The binder studied here, a nanobody, covers a helical surface of 5-carboxymethyl-2-hydroxymuconate Delta-isomerase, where charged side chains lie among small polar and hydrophobic ones.

Target sequence: MPHLVILYTGQLDAETNMKVLCRDLADAMLTVVDEAGKQVFPTGGTRVLAYPAPHYAVADGGTAGRKAAQFDNNPHGGSEDYAFVYLNVRMGKGRSDATQKRAGDTLVEVTQKHFADLFAKRHIGITLQIDVGPEVFDNKHSNIHPLFASL

Starting nanobody: QVQLVESGGGSVQAGGSLRLSCAASGNTSKILVFGWFRQAPGKEREGVAALLTINGGTYYADSVKGRFTVSLDNAKNTVYLQMNSLKPEDTALYYCAAGRSLRGLRVLSPETYSYWGQGTQVTVSA

Predicted complex (target, then binder):
Amino acid sequence: MPHLVILYTGQLDAETNMKVLCRDLADAMLTVVDEAGKQVFPTGGTRVLAYPAPHYAVADGGTAGRKAAQFDNNPHGGSEDYAFVYLNVRMGKGRSDATQKRAGDTLVEVTQKHFADLFAKRHIGITLQIDVGPEVFDNKHSNIHPLFASL
Amino acid sequence: QVQLVESGGGSVQAGGSLRLSCAASGNTSKILVFGWFRQAPGKEREGVAALLTINGGTYYADSVKGRFTVSLDNAKNTVYLQMNSLKPEDTALYYCAAGRSLRGLRVLSPETYSYWGQGTQVTVSA
């Protein structure tokens, strides 16, 4: 049920470790609790999948960033292009606004800490969104969930 | 590079209280978790408490639950361990630790942590 998808510009595979980000995001999802202290993202259903785009275009392709670097000796100006990371979380309905915000803030903190060094060295955009809504159809066939039945 | 400096250790009688402090300095922007560990003579280092920087979540060893509280002052970059209802069994060298990964939420495991303080002694008399 809980599903975090990451779409990102593929050059980032040479610049950061996306496997580490996926693990840390999955762990962070497991730390999110509601007002009653109950886990929001069930352990057996928590997964983070990251997908590199081999082909991409971001904004003007780097022109403004290169121009800005000419004026400030800006470390960001060593980049020929921009990078972009889109994170999307699917959450079931019925959670309070406060619980939804806590989930988003937790995952934003992990993501921003992961990219902090890179953000200082290159132009990169990071967007995290939570989508809320019921499924029209939902079938699970999993031998993972029973490992966490006592949660 | 992260440096951790503990303080606040000392001697106290059973039933007393102490507050340990851990000042963090250096490049702390990537720290995801702080932990407190202890090592008594002849024993292995054990996890006591942990605090997640990302949302303030806390974790405790069963032996200290309800008696110890971990907290963080972000403005001072300082982690605290409030220790109440102290017992002679709590006598140990206490270490502050910081980690850049959650390592499957094994936050009471020393393997999760990359940076360590030098420790502060806590002695609890019967």
């Amino acid at each position: 049920m809980p599903h975090l998808v990451i779409l990102y510009t593929g050059q980032l595979d040479a610049e950061t470790n996306m496997k580490v980000l996926c693990r840390d995001l999955a762990d962070a999802m497991l730390t999110v609790v509601d007002e009653a202290g109950k886990q929001v993202f069930p352990t057996g259903g928590t997964r983070v999948l990251a997908y590199p785009a081999p082909h991409y275009a971001v904004a003007d392709g780097g022109t403004a960033g290169r121009k800005a670097a000419q004026f400030d000796n800006n470390p960001h100006g060593g980049s020929e292009d921009y990078a972009f990371v889109y994170l999307n979380v699917r959450m079931g309905k019925g959670r309070s606004d406060a619980t939804q915000k806590r989930a988003g803030d937790t995952l934003v903190e992990v993501t921003q800490k992961h990219f902090a060094d890179l953000f200082a060295k290159r132009h990169i955009g990071i967007t995290l969104q939570i989508d809320v809504g019921p499924e029209v159809f939902d079938n699970k066939h999993s031998n993972i969930h029973p490992l966490f039945a006592s949660l | 590079q992260v440096q951790l400096v503990e303080s606040g250790g000392g001697s106290v009688q059973a039933g007393g209280s102490l507050r340990l402090s851990c000042a963090a300095s250096g490049n702390t922007s990537k720290i995801l978790v702080f932990g407190w560990f202890r090592q008594a003579p002849g024993k292995e280092r054990e996890g006591v408490a942990a605090l997640l920087t990302i949302n303030g979540g806390t974790y405790y060893a069963d032996s200290v639950k309800g008696r110890f509280t971990v907290s963080l002052d972000n403005a001072k970059n300082t982690v605290y361990l409030q220790m109440n209802s102290l017992k002679p069994e709590d006598t140990a060298l206490y270490y502050c630790a910081a980690g850049r990964s959650l390592r499957g939420l094994r936050v009471l495991s020393p393997e999760t942590y990359s940076y360590w303080g030098q420790g502060t002694q806590v002695t609890v008399s019967a």

All structures and outcomes are computed rather than measured, with each substitution judged from a prediction of the complex. Numbering is sequential along each chain and follows no antibody scheme. Every candidate alters the nanobody and is compared with the working design, the best so far.

What happens when N55->S and G104->P are made together? N55, in CDR2, hydrogen-bonds to the target's T31 and T106, while the backbone of G104, in CDR3, bonds to its D27.

Result: The pair is expected to hurt badly, and the binder cannot be placed reliably. Serine has less reach and proline lacks a backbone NH, but this candidate cannot apportion the blame.

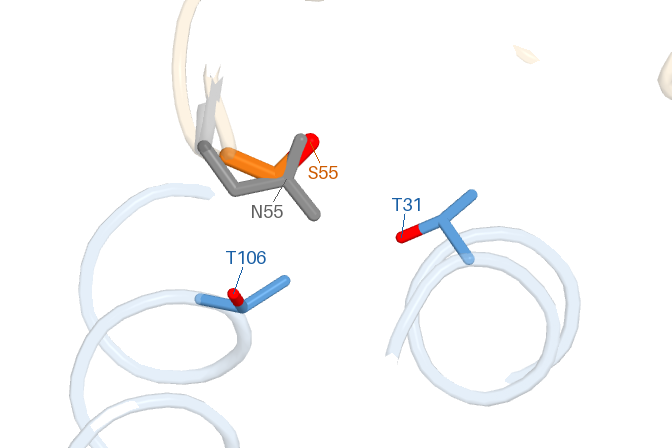
N55->S overlaid on the earlier pose near target T31 and T106, with the old side chain gray, the new one orange and target residues blue. Here and below, any dashes link polar atoms that lie close in one sampled model; the text follows the consensus of the predictions, so the two can differ.

How does T53->S fare alongside L102->V? T53, in CDR2, grazes target K113. L102, in CDR3, rests against target D27 and bonds through its backbone to D24.

Result: This combination is expected to hurt greatly and gives no dependable pose. Valine branches close to the backbone and might disturb the bond to D24, though T53->S could also contribute.

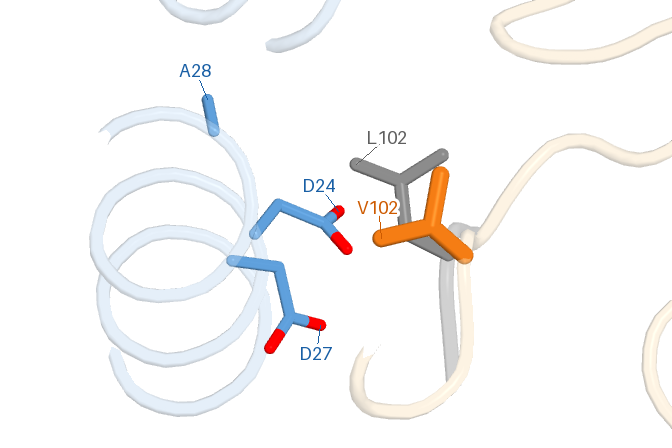
L102->V overlaid on the earlier pose beside target D24, D27 and A28.

What does I54->Y do? This CDR2 isoleucine nestles among the target's A28, T106, E109 and V110.

Result: Tyrosine is expected to hurt, and the binder's position becomes uncertain. The site probably suits a compact hydrophobic group better than a long ring with a polar tip.

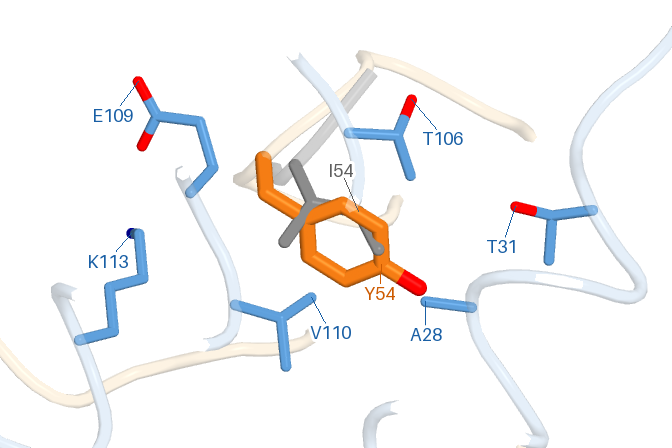
I54->Y among target A28, T31, T106, E109, V110 and K113.

What about V33->I, at a CDR1 position with no lasting target contact?

Result: It is expected to make little difference. Isoleucine also stays clear of the target, and the starting sequence remains the working design.

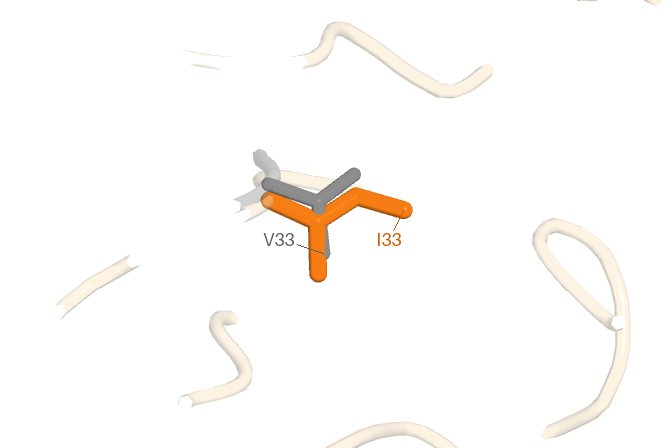
V33->I, with no target residue near enough to draw.

How does V33->I perform together with S101->Q? V33 has no steady partner, whereas S101, in CDR3, hydrogen-bonds to target D24.

Result: The pair is expected to help, and both substitutions enter the working design. Q101 gives up the bond to D24 and lies against target V20. Since V33->I alone changes little, the longer glutamine reaching this hydrophobic residue is the likelier cause.

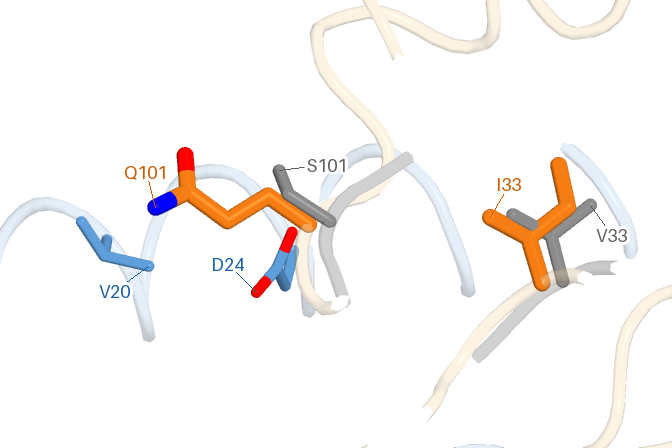
S101->Q and V33->I, with target V20 and D24.

What follows from I31->S with L32->H in CDR1? I31 only brushes target K113, while L32 leans on both D24 and K113.

Result: Together they are expected to hurt severely, leaving no trustworthy pose. Both replace hydrophobic side chains with polar ones, which may weaken packing on the target or within the loop. Their separate effects are unknown.

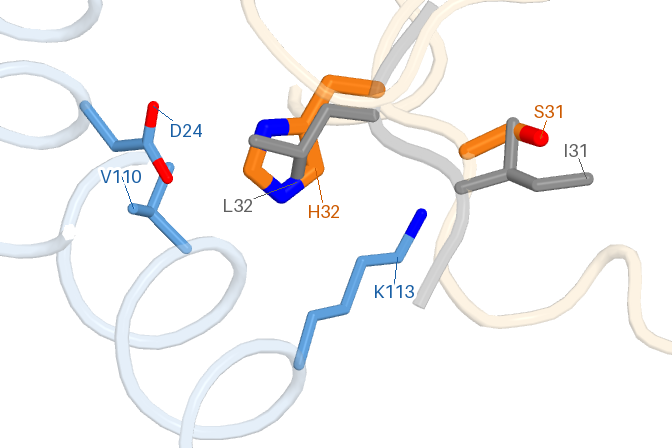
L32->H and I31->S near target D24, V110 and K113.

What does N55->S do alone? The asparagine bonds to target T31 and T106 and also packs against T106.

Result: Even alone it is expected to hurt badly, with no reliable placement of the binder. An amide can both donate and accept hydrogen bonds, and the shorter serine probably cannot span the two threonines. This could suffice to explain the earlier result with G104->P.

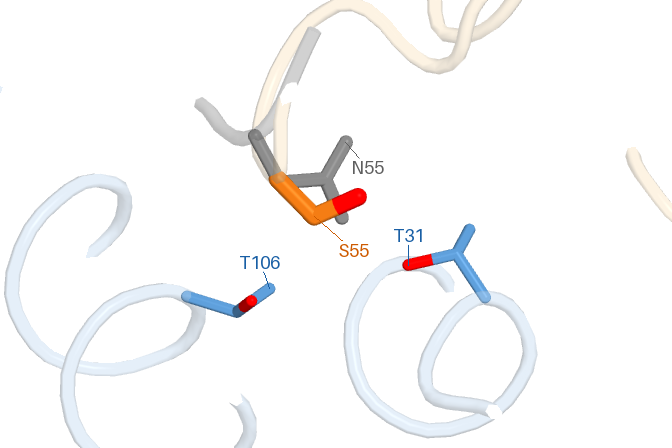
N55->S beside target T31 and T106.

What is the effect of Y59->F, which removes the hydroxyl from a CDR2 ring that just reaches target T31?

Result: The substitution is expected to help and is carried forward. F59 keeps the same faint contact, and the binder's R103 loses a backbone hydrogen bond to target D27. The contacts do not explain the gain.

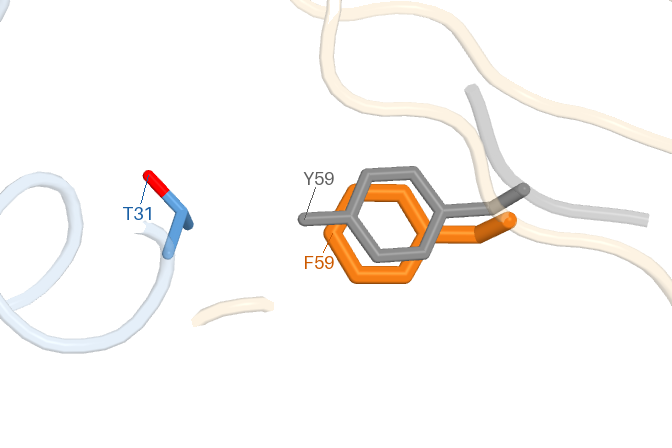
Y59->F near target T31.

How does F59->I compare, with a branched chain replacing the ring that grazes target T31?

Result: Isoleucine is expected to hurt, so F59 stays. I59 has no steady target contact. With phenylalanine ahead of both alternatives, the position may prefer a nonpolar ring, although so faint a contact is thin evidence for why.

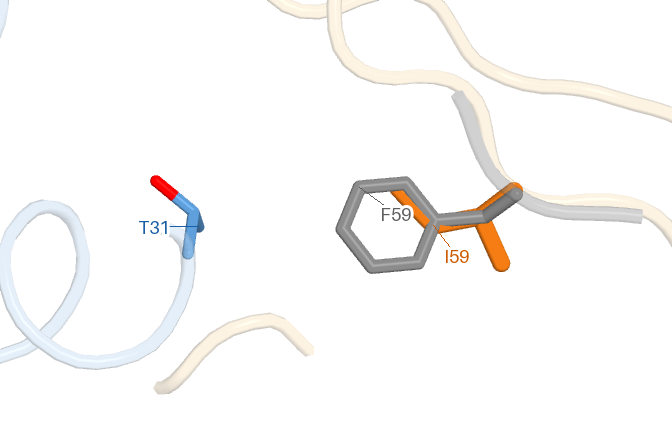
F59->I near target T31.

What do S29->R and R100->E do together? S29, in CDR1, bonds through its backbone to target K113, and R100, in CDR3, has marginal contact with target D24.

Result: They are expected to help, and both join the working design. R29 lacks the bond to K113 but packs against target A116 and forms a salt bridge with D117, already a partner of the binder's K30. E100 still only skims D24. The added charge pair is a plausible reason, but neither substitution is tested alone.

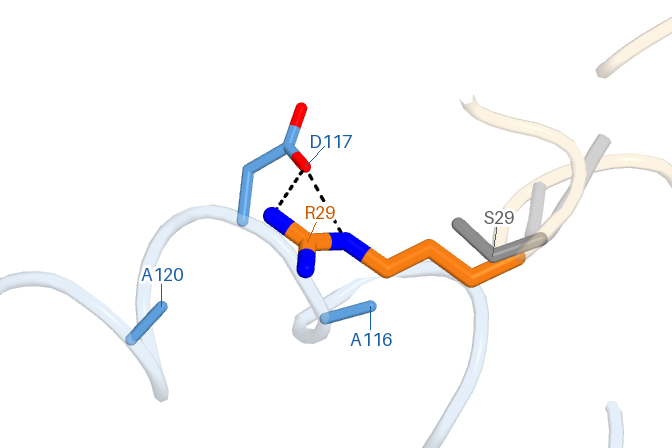
S29->R with target A116, D117 and A120.

What happens on reversing an earlier substitution with Q101->S? The glutamine currently rests on target V20.

Result: The reversal is expected to hurt, so Q101 is kept. Serine regains its hydrogen bond to target D24 but loses V20. This isolates position 101 and suggests that the packing is worth more here than the bond, perhaps because water competes for exposed polar groups.

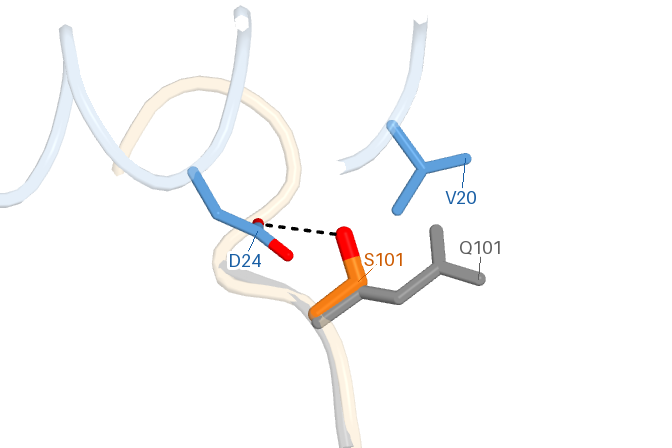
Q101->S with target V20 and D24.

What does I31->V do to a CDR1 residue that lightly touches target K113?

Result: Essentially no change is expected, and the working design keeps I31. Valine makes the same light contact, while the binder's R29 gains a backbone bond to K113 without evident benefit.

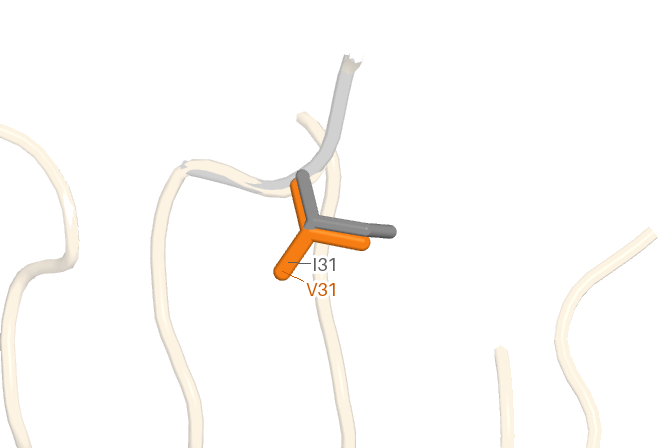
I31->V, with no target residue close enough to be shown.

How does G104->T fare, adding a side chain where the CDR3 backbone bonds to target D27?

Result: It is expected to hurt greatly, even though T104 packs against D27 and hydrogen-bonds to that residue's backbone. These contacts do not account for the loss. Glycine may allow a loop shape or close approach that threonine cannot.

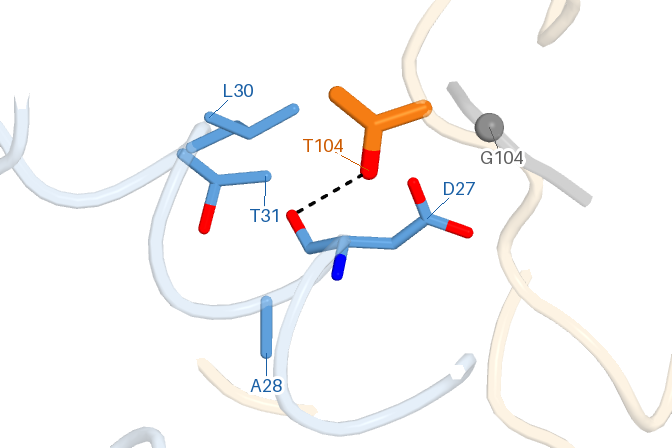
G104->T near target D27, A28, L30 and T31, with the old binder overlaid on the new pose.

What about G104->P combined with L105->I? G104 supplies its backbone bond to target D27, and neighboring L105 lies across the target's D27, L30 and T31.

Result: The two are expected to hurt severely, and no credible pose emerges. Proline's rigidity fits the idea that this loop needs glycine, but L105->I may be costly too.

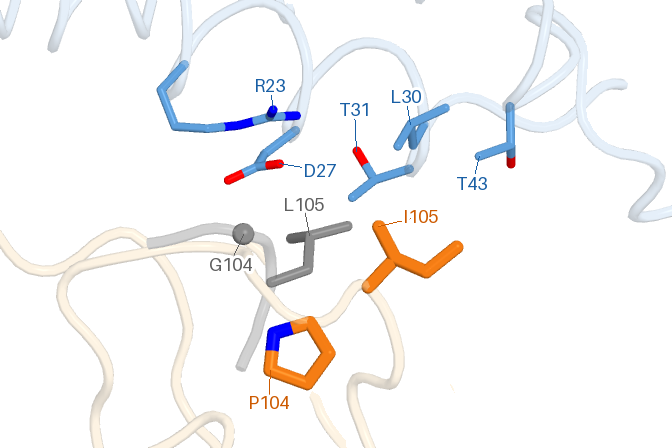
L105->I and G104->P near target R23, D27, L30, T31 and T43.

How does L105->I behave when paired with I31->V? L105 covers target D27, L30 and T31, while I31 grazes target K113.

Result: This candidate is expected to hurt badly. V31 makes a backbone bond to K113, but I105 retains only D27. Since I31->V alone is about neutral, the likely cause is isoleucine's earlier branching, which appears to leave L30 and T31 out of reach.

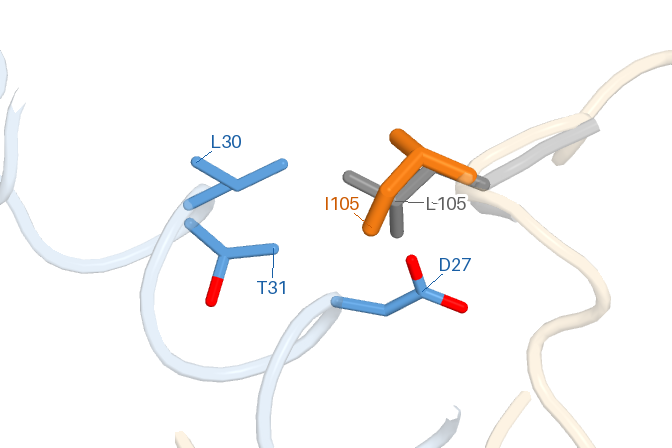
L105->I beside target D27, L30 and T31.

What does L102->N do? The leucine packs against target D27, and its backbone bonds to target D24.

Result: Asparagine is expected to hurt greatly, and the pose becomes unreliable. It is similar in size but polar, so leucine's hydrophobic surface probably matters. The earlier candidate containing L102->V hints that shape counts too, though it also carries T53->S.

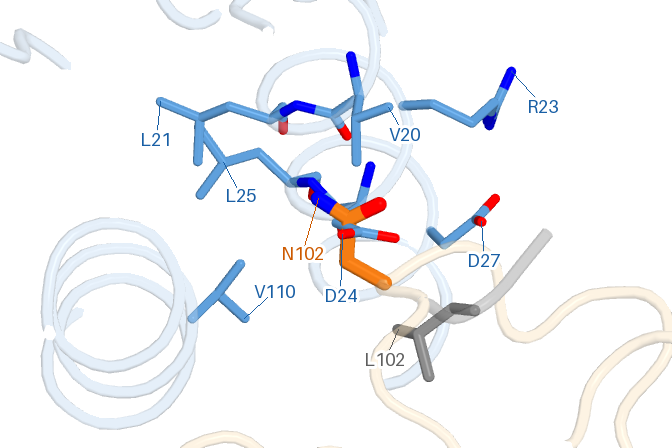
L102->N overlaid on the earlier pose, with target residues including V20, R23, D24 and D27.

The best design overall carries S29->R, V33->I, Y59->F, R100->E and S101->Q. Together they are expected to help greatly relative to the start, and the interface is predicted with confidence.

Final nanobody: QVQLVESGGGSVQAGGSLRLSCAASGNTRKILIFGWFRQAPGKEREGVAALLTINGGTFYADSVKGRFTVSLDNAKNTVYLQMNSLKPEDTALYYCAAGEQLRGLRVLSPETYSYWGQGTQVTVSA

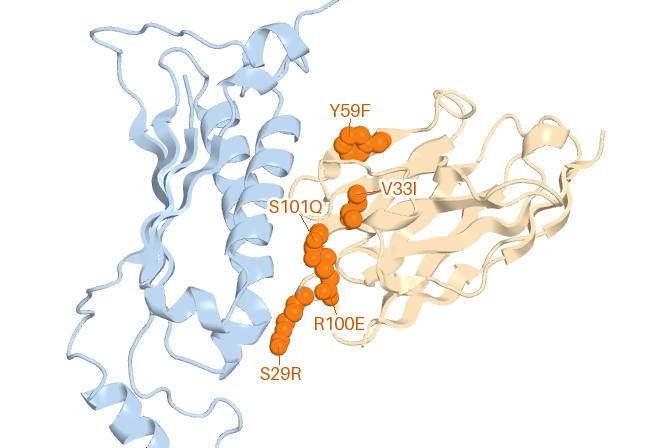
The final complex, with the target pale blue, the binder pale orange and the side chains that differ from the start as orange spheres.

For this target, the predictions favor preserving the central contacts. In CDR2, that means a compact hydrophobic residue at 54 against target A28, T106, E109, V110 and K113, and asparagine at 55 bridging target T31 and T106. In CDR3, it means leucine at 102 and glycine at 104, bonding through their backbones to target D24 and D27 respectively, with leucine at 105 covering D27, L30 and T31. The binder's L32 and L52 add packing, though neither is tested alone.

Around that center, the predictions favor glutamine at 101 reaching target V20, and phenylalanine at 59. Positive side chains at 29 and 30 suit target D117, although R29 is only assessed together with E100. Binder positions 31 and 33 tolerate an exchange between valine and isoleucine.

The changes to avoid are a large ring at 54, a shorter side chain at 55, a polar one at 102, a bulkier replacement for glycine at 104, isoleucine at 59 and probably at 105, and making 31 and 32 polar together. An extra hydrogen bond does not by itself mean better predicted binding on this surface.